Client: The target is a hydrophobin from Basidiobolus meristosporus CBS 931.73: MRSFIAALSALLLATPLVQGGAITACINSNGVNCSERNCSVENCCNFQPDIKNNMASVRVNNRAGCHIFELSDCKGRAWAVEYTGKFVNLPAWLKNNNASLQCHGA

The starting minibinder is: EEELSKDEKKALRKYKREFKKALKEKGKILVKVELDKGKWYVEYKDKDEKYGSEAVILDDEKEVKAFLEELKQ

Co-folded model of the target and the binder:
């Protein structure tokens, strides 16, 4: 007889494997329709077409925080956003008006 | 990395004061002003903002003056 209890225990140990990205970028407000975005520390990373000018909420996974920029190549006005641990909505001036990311070292 | 000249330190103190005053008139808080390799970083936020701040990078003192005048509008 095979026990399914061991599978349940493995599920409890399988904490989110998606903790790899610098941010979790969401197309909709309130953490909806999300994907992970990687960005090496201090590098400027342009958003790919699926989220460029199309991000409305975010969870910053990088402990030192990030800047989210209006324009590509880390230009324009930026939002200096700290490690949040949860999804937060972008300010109105940046919602769907965002093109690049720079995250910082601890 | 933050080796600022005497003139740069003086300018930094001057603009911190001016930005703080201009932002306060608009109900905003100056978070920081930094000068590094000739470029200026100005960060500020609404009083009740919890998760982030607005920031601009300015290429020289001329742009700093222009941005300060814009804030006063």
């Amino acid at each position: 007889m095979r026990s399914f209890i061991a599978a349940l225990s493995a599920l409890l140990l399988a904490t989110p494997l998606v903790q790899g990205g610098a941010i979790t970028a969401c197309i909709n407000s309130n953490g909806v329709n999300c994907s992970e975005r990687n960005c090496s520390v201090e590098n400027c990373c342009n958003f790919q077409p699926d989220i460029k000018n199309n991000m409305a909420s975010v969870r910053v996974n990088n402990r030192a925080g990030c800047h989210i920029f209006e324009l590509s190549d880390c230009k324009g006005r930026a939002w200096a956003v700290e490690y949040t641990g949860k999804f937060v909505n972008l300010p109105a001036w940046l919602k769907n008006n965002n093109a690049s990311l720079q995250c910082h070292g601890a | 990395e933050e080796e600022l000249s005497k003139d740069e330190k003086k300018a930094l103190r001057k603009y911190k004061r001016e930005f703080k005053k201009a932002l306060k008139e608009k109900g905003k808080i100056l978070v920081k002003v930094e000068l590094d390799k000739g470029k200026w970083y100005v960060e500020y936020k609404d009083k009740d903002e919890k998760y982030g701040s607005e920031a601009v990078i300015l290429d020289d003192e001329k742009e700093v003056k222009a941005f300060l005048e814009e804030l006063k509008q």

Consultant: All structures and outcomes here are computed predictions, untested by experiment.

Client: If we make I57F in the binder, do we lose affinity?

Consultant: No, we are predicted to gain it. Ile57, on the binder's third strand, has no stable contact with the target, whereas Phe57 rests against the target's His67 and Phe69. The larger, flat ring probably reaches an aromatic patch that isoleucine cannot. This variant becomes the reference, the design to beat and build on.

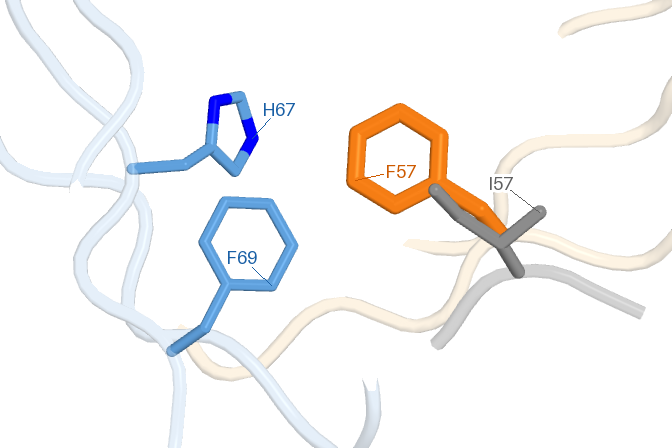
I57F beside the target's His67 and Phe69, with the old side chain gray, the new one orange and target residues blue. These views use one predicted model apiece and draw its polar contacts as dashes; some don't hold up in repeat predictions, and the text doesn't count them.

Client: Would the E49R variant outcompete the reference for the target?

Consultant: Plausibly not; they look evenly matched in the predictions. Glu49, in a binder loop, only grazes the target's Trp79. Arg49 hydrogen-bonds to the target's Asn89 backbone and lies against Pro91. Elsewhere, the binder's Gly52 gains a backbone hydrogen bond to target Glu82 and its Ala55 meets target Ala78, but its Tyr51 loses a hydrogen bond to target Lys86. Gains and losses may cancel, and Glu49 stays.

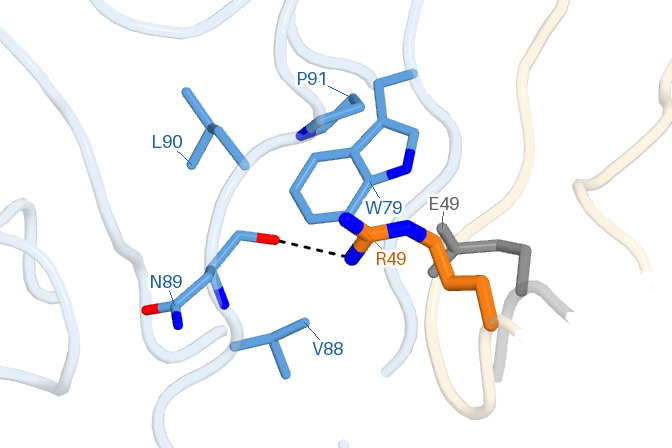
E49R with the target's Trp79, Val88, Asn89, Leu90 and Pro91.

Client: True or false: with E54W, the binder no longer binds the target as well as the reference.

Consultant: True, it is predicted to bind far less well. Glu54, on the third strand, forms a salt bridge with the target's Arg77 and leans on Trp93. With tryptophan there, no reliable bound arrangement emerges. Removing the charge and adding a bulky ring could both contribute, so we keep Glu54.

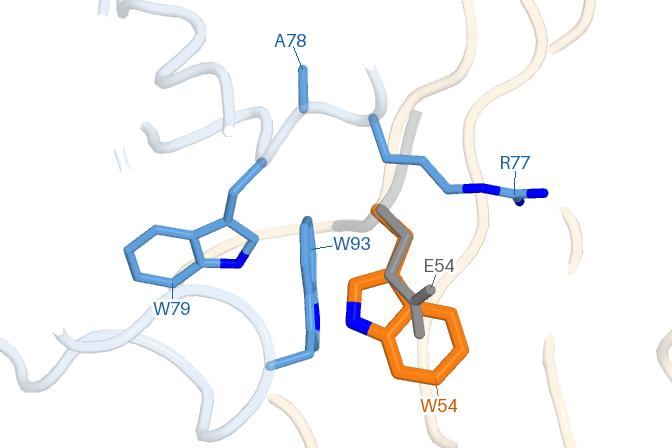
E54W with the target's Arg77, Ala78, Trp79 and Trp93.

Client: Could you let me know whether the F57L substitution tends to improve or spoil binding?

Consultant: It tends to spoil it, as modelled. Leu57 keeps neither of Phe57's contacts with the target's His67 and Phe69. Leucine and isoleucine are both hydrophobic and both fail to engage, which suggests that the ring's reach and shape matter. Phe57 stays.

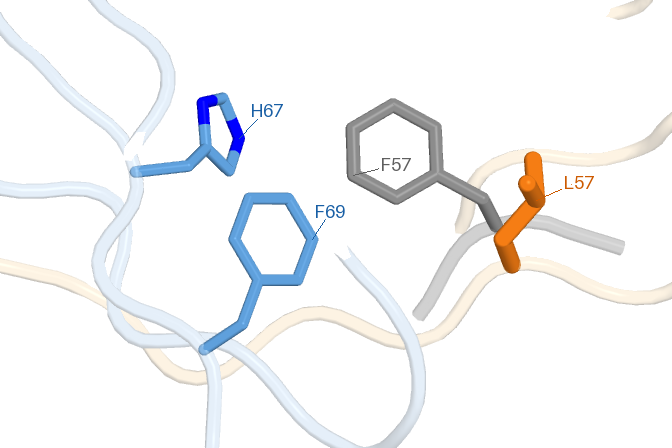
F57L near the target's His67 and Phe69.

Client: If we make A55E, do we lose affinity?

Consultant: Yes, predicted affinity falls sharply. The binder's Ala55 makes a backbone-to-backbone hydrogen bond with the target's Ala78, helping to pair the two strands. The glutamate variant cannot be placed on the target with confidence. A long, charged side chain may be hard to accommodate where the strands lie so close, and we retain alanine.

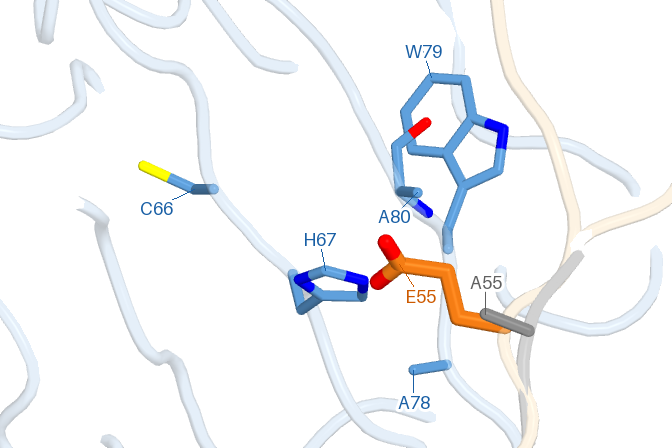
A55E, with the variant laid onto the earlier design's pose, near the target's Cys66, His67, Ala78, Trp79 and Ala80.

Client: Would the V56H variant outcompete the reference?

Consultant: Yes, the predictions suggest it would. Val56, also on the third strand, has no lasting target contact. His56 lies against the target's Arg77, and the binder's Ala55 now nestles against target Ala78. An imidazole ring offers a flat surface for arginine to rest on, which may explain the gain. V56H joins I57F in the reference.

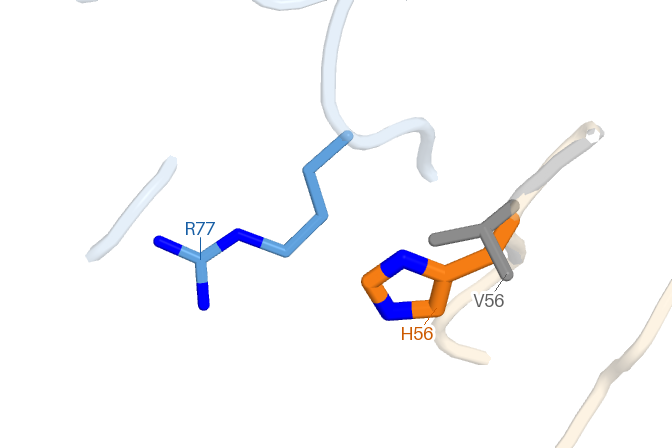
V56H beside the target's Arg77.

Client: True or false: with E54L, the binder no longer binds as well as the reference.

Consultant: True, its predicted binding is much weaker. Leu54 touches the target's Arg77 and Trp93 just as Glu54 does, but cannot form the salt bridge to Arg77. Since tryptophan also fares badly here, the likeliest reading is that this position needs the negative charge, and hydrophobic contact cannot replace it. Glu54 stays.

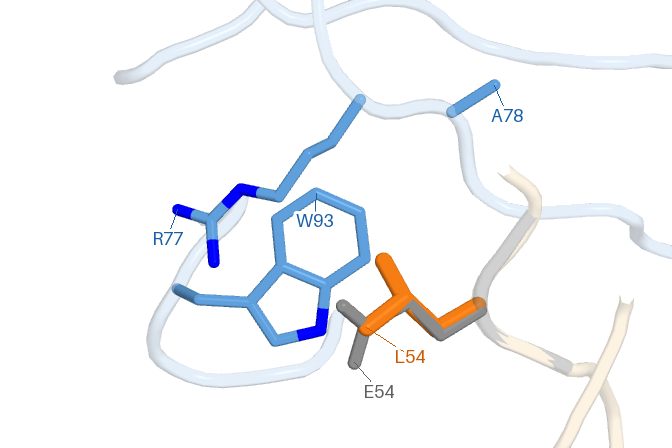
E54L with the target's Arg77, Ala78 and Trp93.

Client: Does Y51E+G52M tend to improve or spoil binding?

Consultant: It is predicted to spoil it badly. In the binder's loop, Tyr51 hydrogen-bonds to the target's Lys86 and rests on Lys86 and Val88, while Gly52 brushes Trp79, Ala80 and Val81. The variant has no convincing bound structure. Methionine may crowd a spot that suits glycine, or the change at 51 may be responsible; the two cannot be separated. Neither is kept.

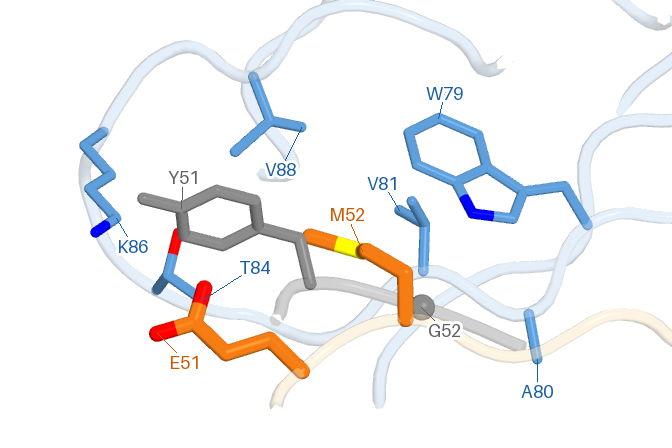
Y51E+G52M with the target's Trp79, Ala80, Val81, Thr84, Lys86 and Val88.

Client: If we make Y41H+S53F, do we lose affinity?

Consultant: Yes, a large loss is predicted. Tyr41, on the binder's second strand, touches and hydrogen-bonds to the target's His67. Ser53, on the third, pairs its backbone with the target's Ala80. With both replaced, the binder's placement becomes uncertain. Histidine may be too short for tyrosine's role, or phenylalanine too large for the strand pairing. We drop both without knowing which does the harm.

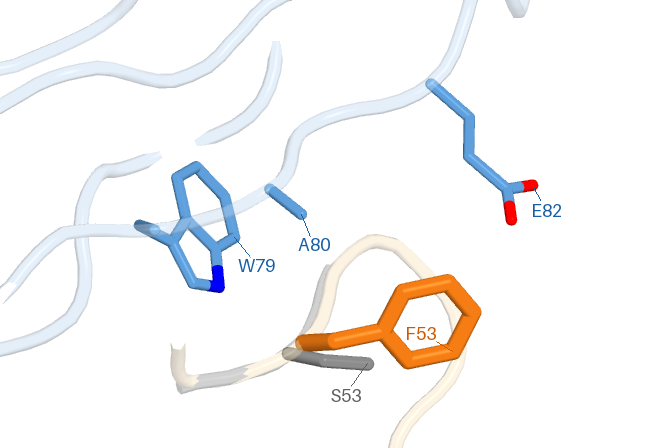
S53F near the target's Trp79, Ala80 and Glu82.

Client: Would the Y51V+A55V variant outcompete the reference?

Consultant: No, it would be expected to lose. The binder's Val51 touches the target's Trp79 and Val88 but gives up tyrosine's contacts with Lys86. Its Val55 keeps the backbone bond and contact with target Ala78 and also reaches His67 and Ala80, while the binder's Phe57 loses touch with His67. Val55 may be crowding out that ring, though either substitution could account for the decline. The reference stands.

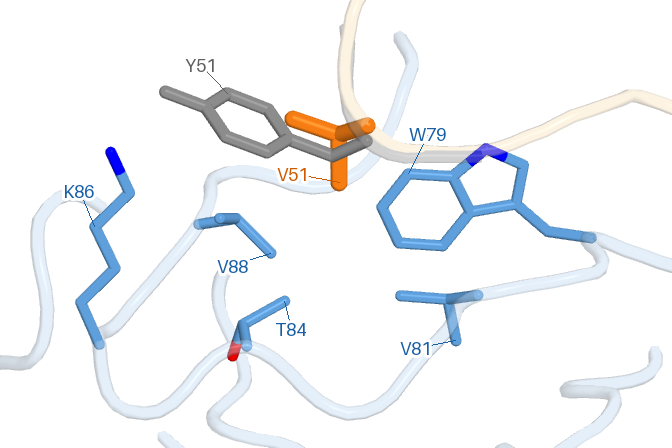
Y51V with the target's Trp79, Val81, Thr84, Lys86 and Val88.

Client: True or false: with E49A, the binder no longer binds as well as the reference.

Consultant: False; it is predicted to bind about as well. The binder's Glu49 only skims the target's Trp79, and Ala49 has no consistent contact. With arginine also neutral, this side chain seems to contribute little in the loop as it stands. We keep Glu49.

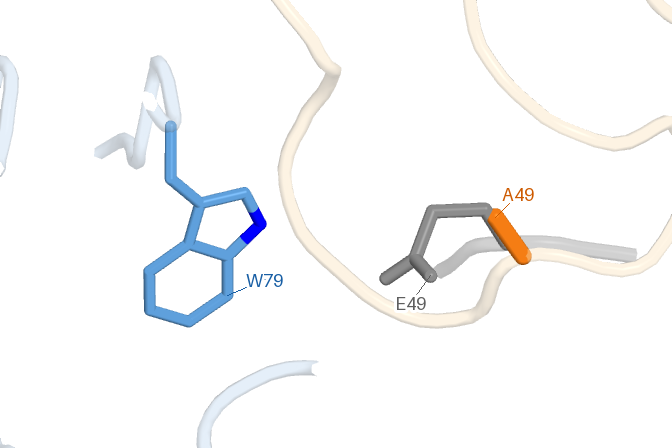
E49A near the target's Trp79.

Client: Could you tell me whether Y51D+S53A tends to improve or spoil binding?

Consultant: It tends to improve it, by prediction. The binder's Asp51 still touches the target's Val88, though tyrosine's contacts with Lys86 are gone, and Ala53 preserves the backbone bond to target Ala80. The binder's Glu49 and Glu54 now both settle against the target's Trp79. Smaller side chains may let this region fit more closely, but neither substitution can be credited alone. Both enter the reference.

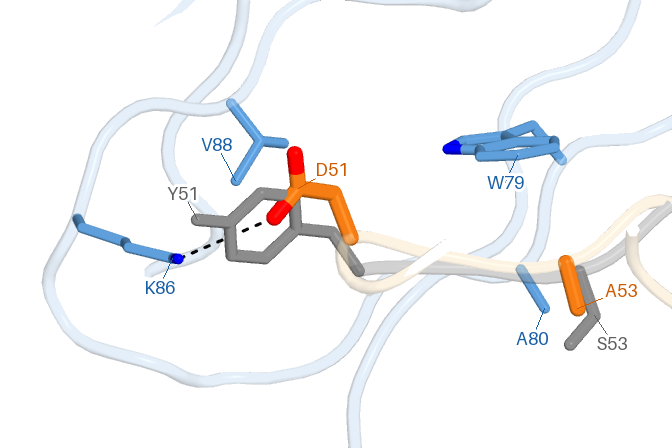
Y51D+S53A with the target's Trp79, Ala80, Lys86 and Val88.

Client: If we make E49H, do we lose affinity?

Consultant: Yes, computed affinity drops steeply. His49 fails to keep Glu49's contact with the target's Trp79, and the binder's Glu54 loses that ring too. Arginine and alanine are tolerated at 49 in designs with Tyr51 and Ser53, where the Trp79 contact is marginal. The position may matter more now that the contact is established, or histidine may be especially awkward here. Glu49 stays.

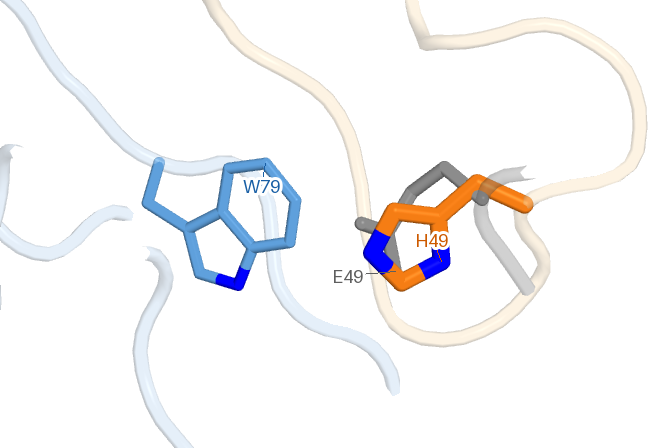
E49H near the target's Trp79.

Client: Would the E43V+A53G variant outcompete the reference?

Consultant: No, it would be expected to lose by a wide margin. Glu43, on the binder's second strand, has only a glancing contact with the target's Ala80, and Val43 has no stable one. Gly53 keeps the backbone bond to Ala80, but the binder's Glu54 again loses the target's Trp79. Glycine's flexibility could loosen the strand, although an effect of Val43 cannot be excluded. Neither is carried forward.

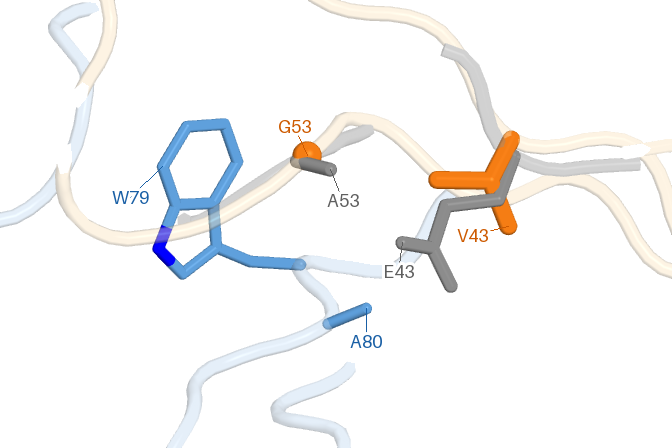
E43V+A53G near the target's Trp79 and Ala80.

Client: True or false: with D36G, the binder no longer binds as well as the reference.

Consultant: False; predicted binding is about the same. Position 36 is on the binder's first strand, and neither aspartate nor glycine engages the target. The added flexibility seems tolerable this far from the interface, but without a gain we keep Asp36.

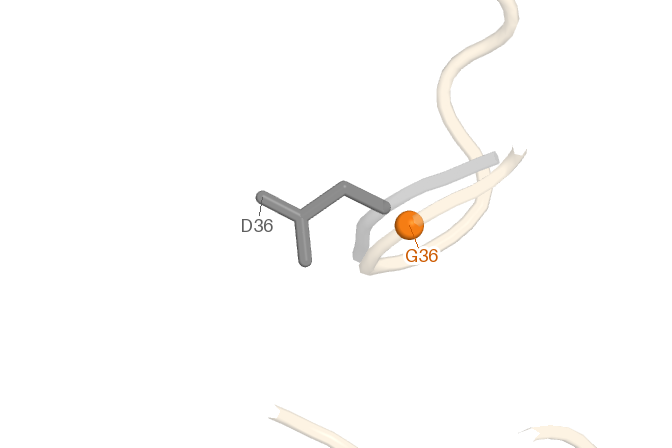
D36G, with no target residue close enough to be drawn.

Client: Does the L35V substitution tend to improve or spoil binding?

Consultant: It seems to do neither in the predictions. Leu35, also on the first strand, makes no steady contact with the target, and nor does valine. This modest hydrophobic swap probably leaves the binding surface undisturbed. Leu35 remains.

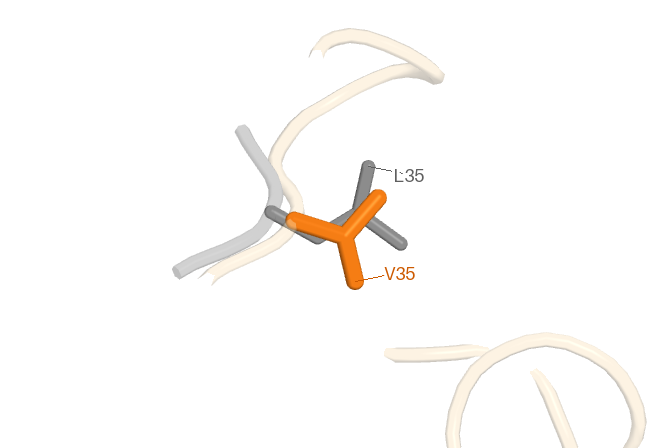
L35V, with no target residue near enough to appear.

Client: If we make E63A, do we lose affinity?

Consultant: No, predicted affinity is kept. Position 63 lies in the binder's second helix, where neither side chain engages the target, so removing the charge appears to matter little. The reference is unchanged.

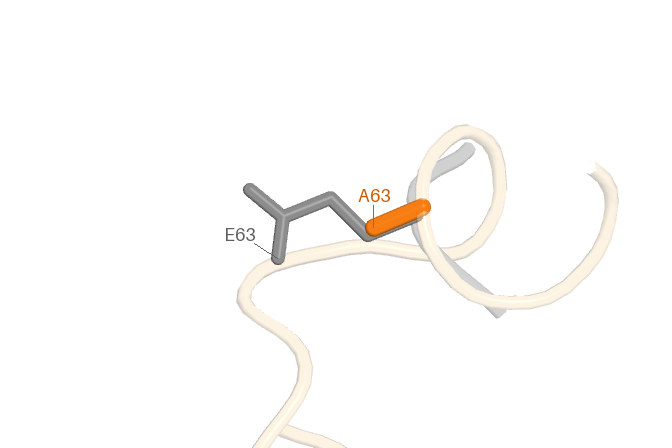
E63A, with no target residue within drawing range.

Client: Which design is best overall?

Consultant: The one carrying Y51D+S53A+V56H+I57F, predicted to bind far better than the starting design, with a confidently modelled interface: EEELSKDEKKALRKYKREFKKALKEKGKILVKVELDKGKWYVEYKDKDEKDGAEAHFLDDEKEVKAFLEELKQ

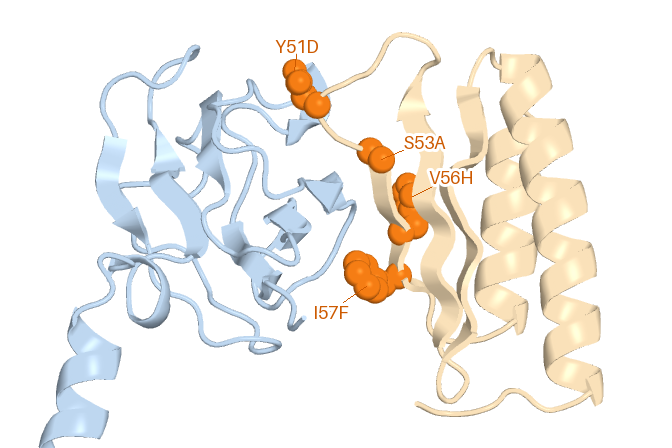
The final complex, with the target pale blue, the binder pale orange and side chains that differ from the start as orange spheres.

Client: So what does this target want from a binder?

Consultant: The predictions favor a strand paired with the target's own, with backbone hydrogen bonds from binder positions 53 and 55 to target Ala80 and Ala78. Alanine suits both positions. Glutamate at 55 fares badly, and variants containing Val55, Phe53 or Gly53 also lose, though each carries a second substitution.

Along that strand, they favor an aromatic ring at 57 against the target's His67 and Phe69, histidine at 56 against Arg77, and glutamate at 54 among Arg77, Trp79 and Trp93. Glu54's charge looks important, although its salt bridge is not evident in the final model. Leucine or tryptophan at 54 and leucine or isoleucine at 57 are best avoided.

Around the strand, the favored design keeps the binder's Tyr41 hydrogen-bonded to target His67, Asp51 against target Val88 and Glu49 against target Trp79. Gly52 is safest left alone, and histidine at 49 is disfavored. Contact with Trp79 seems worth protecting, while the substitutions at binder positions 35, 36 and 63 make little predicted difference.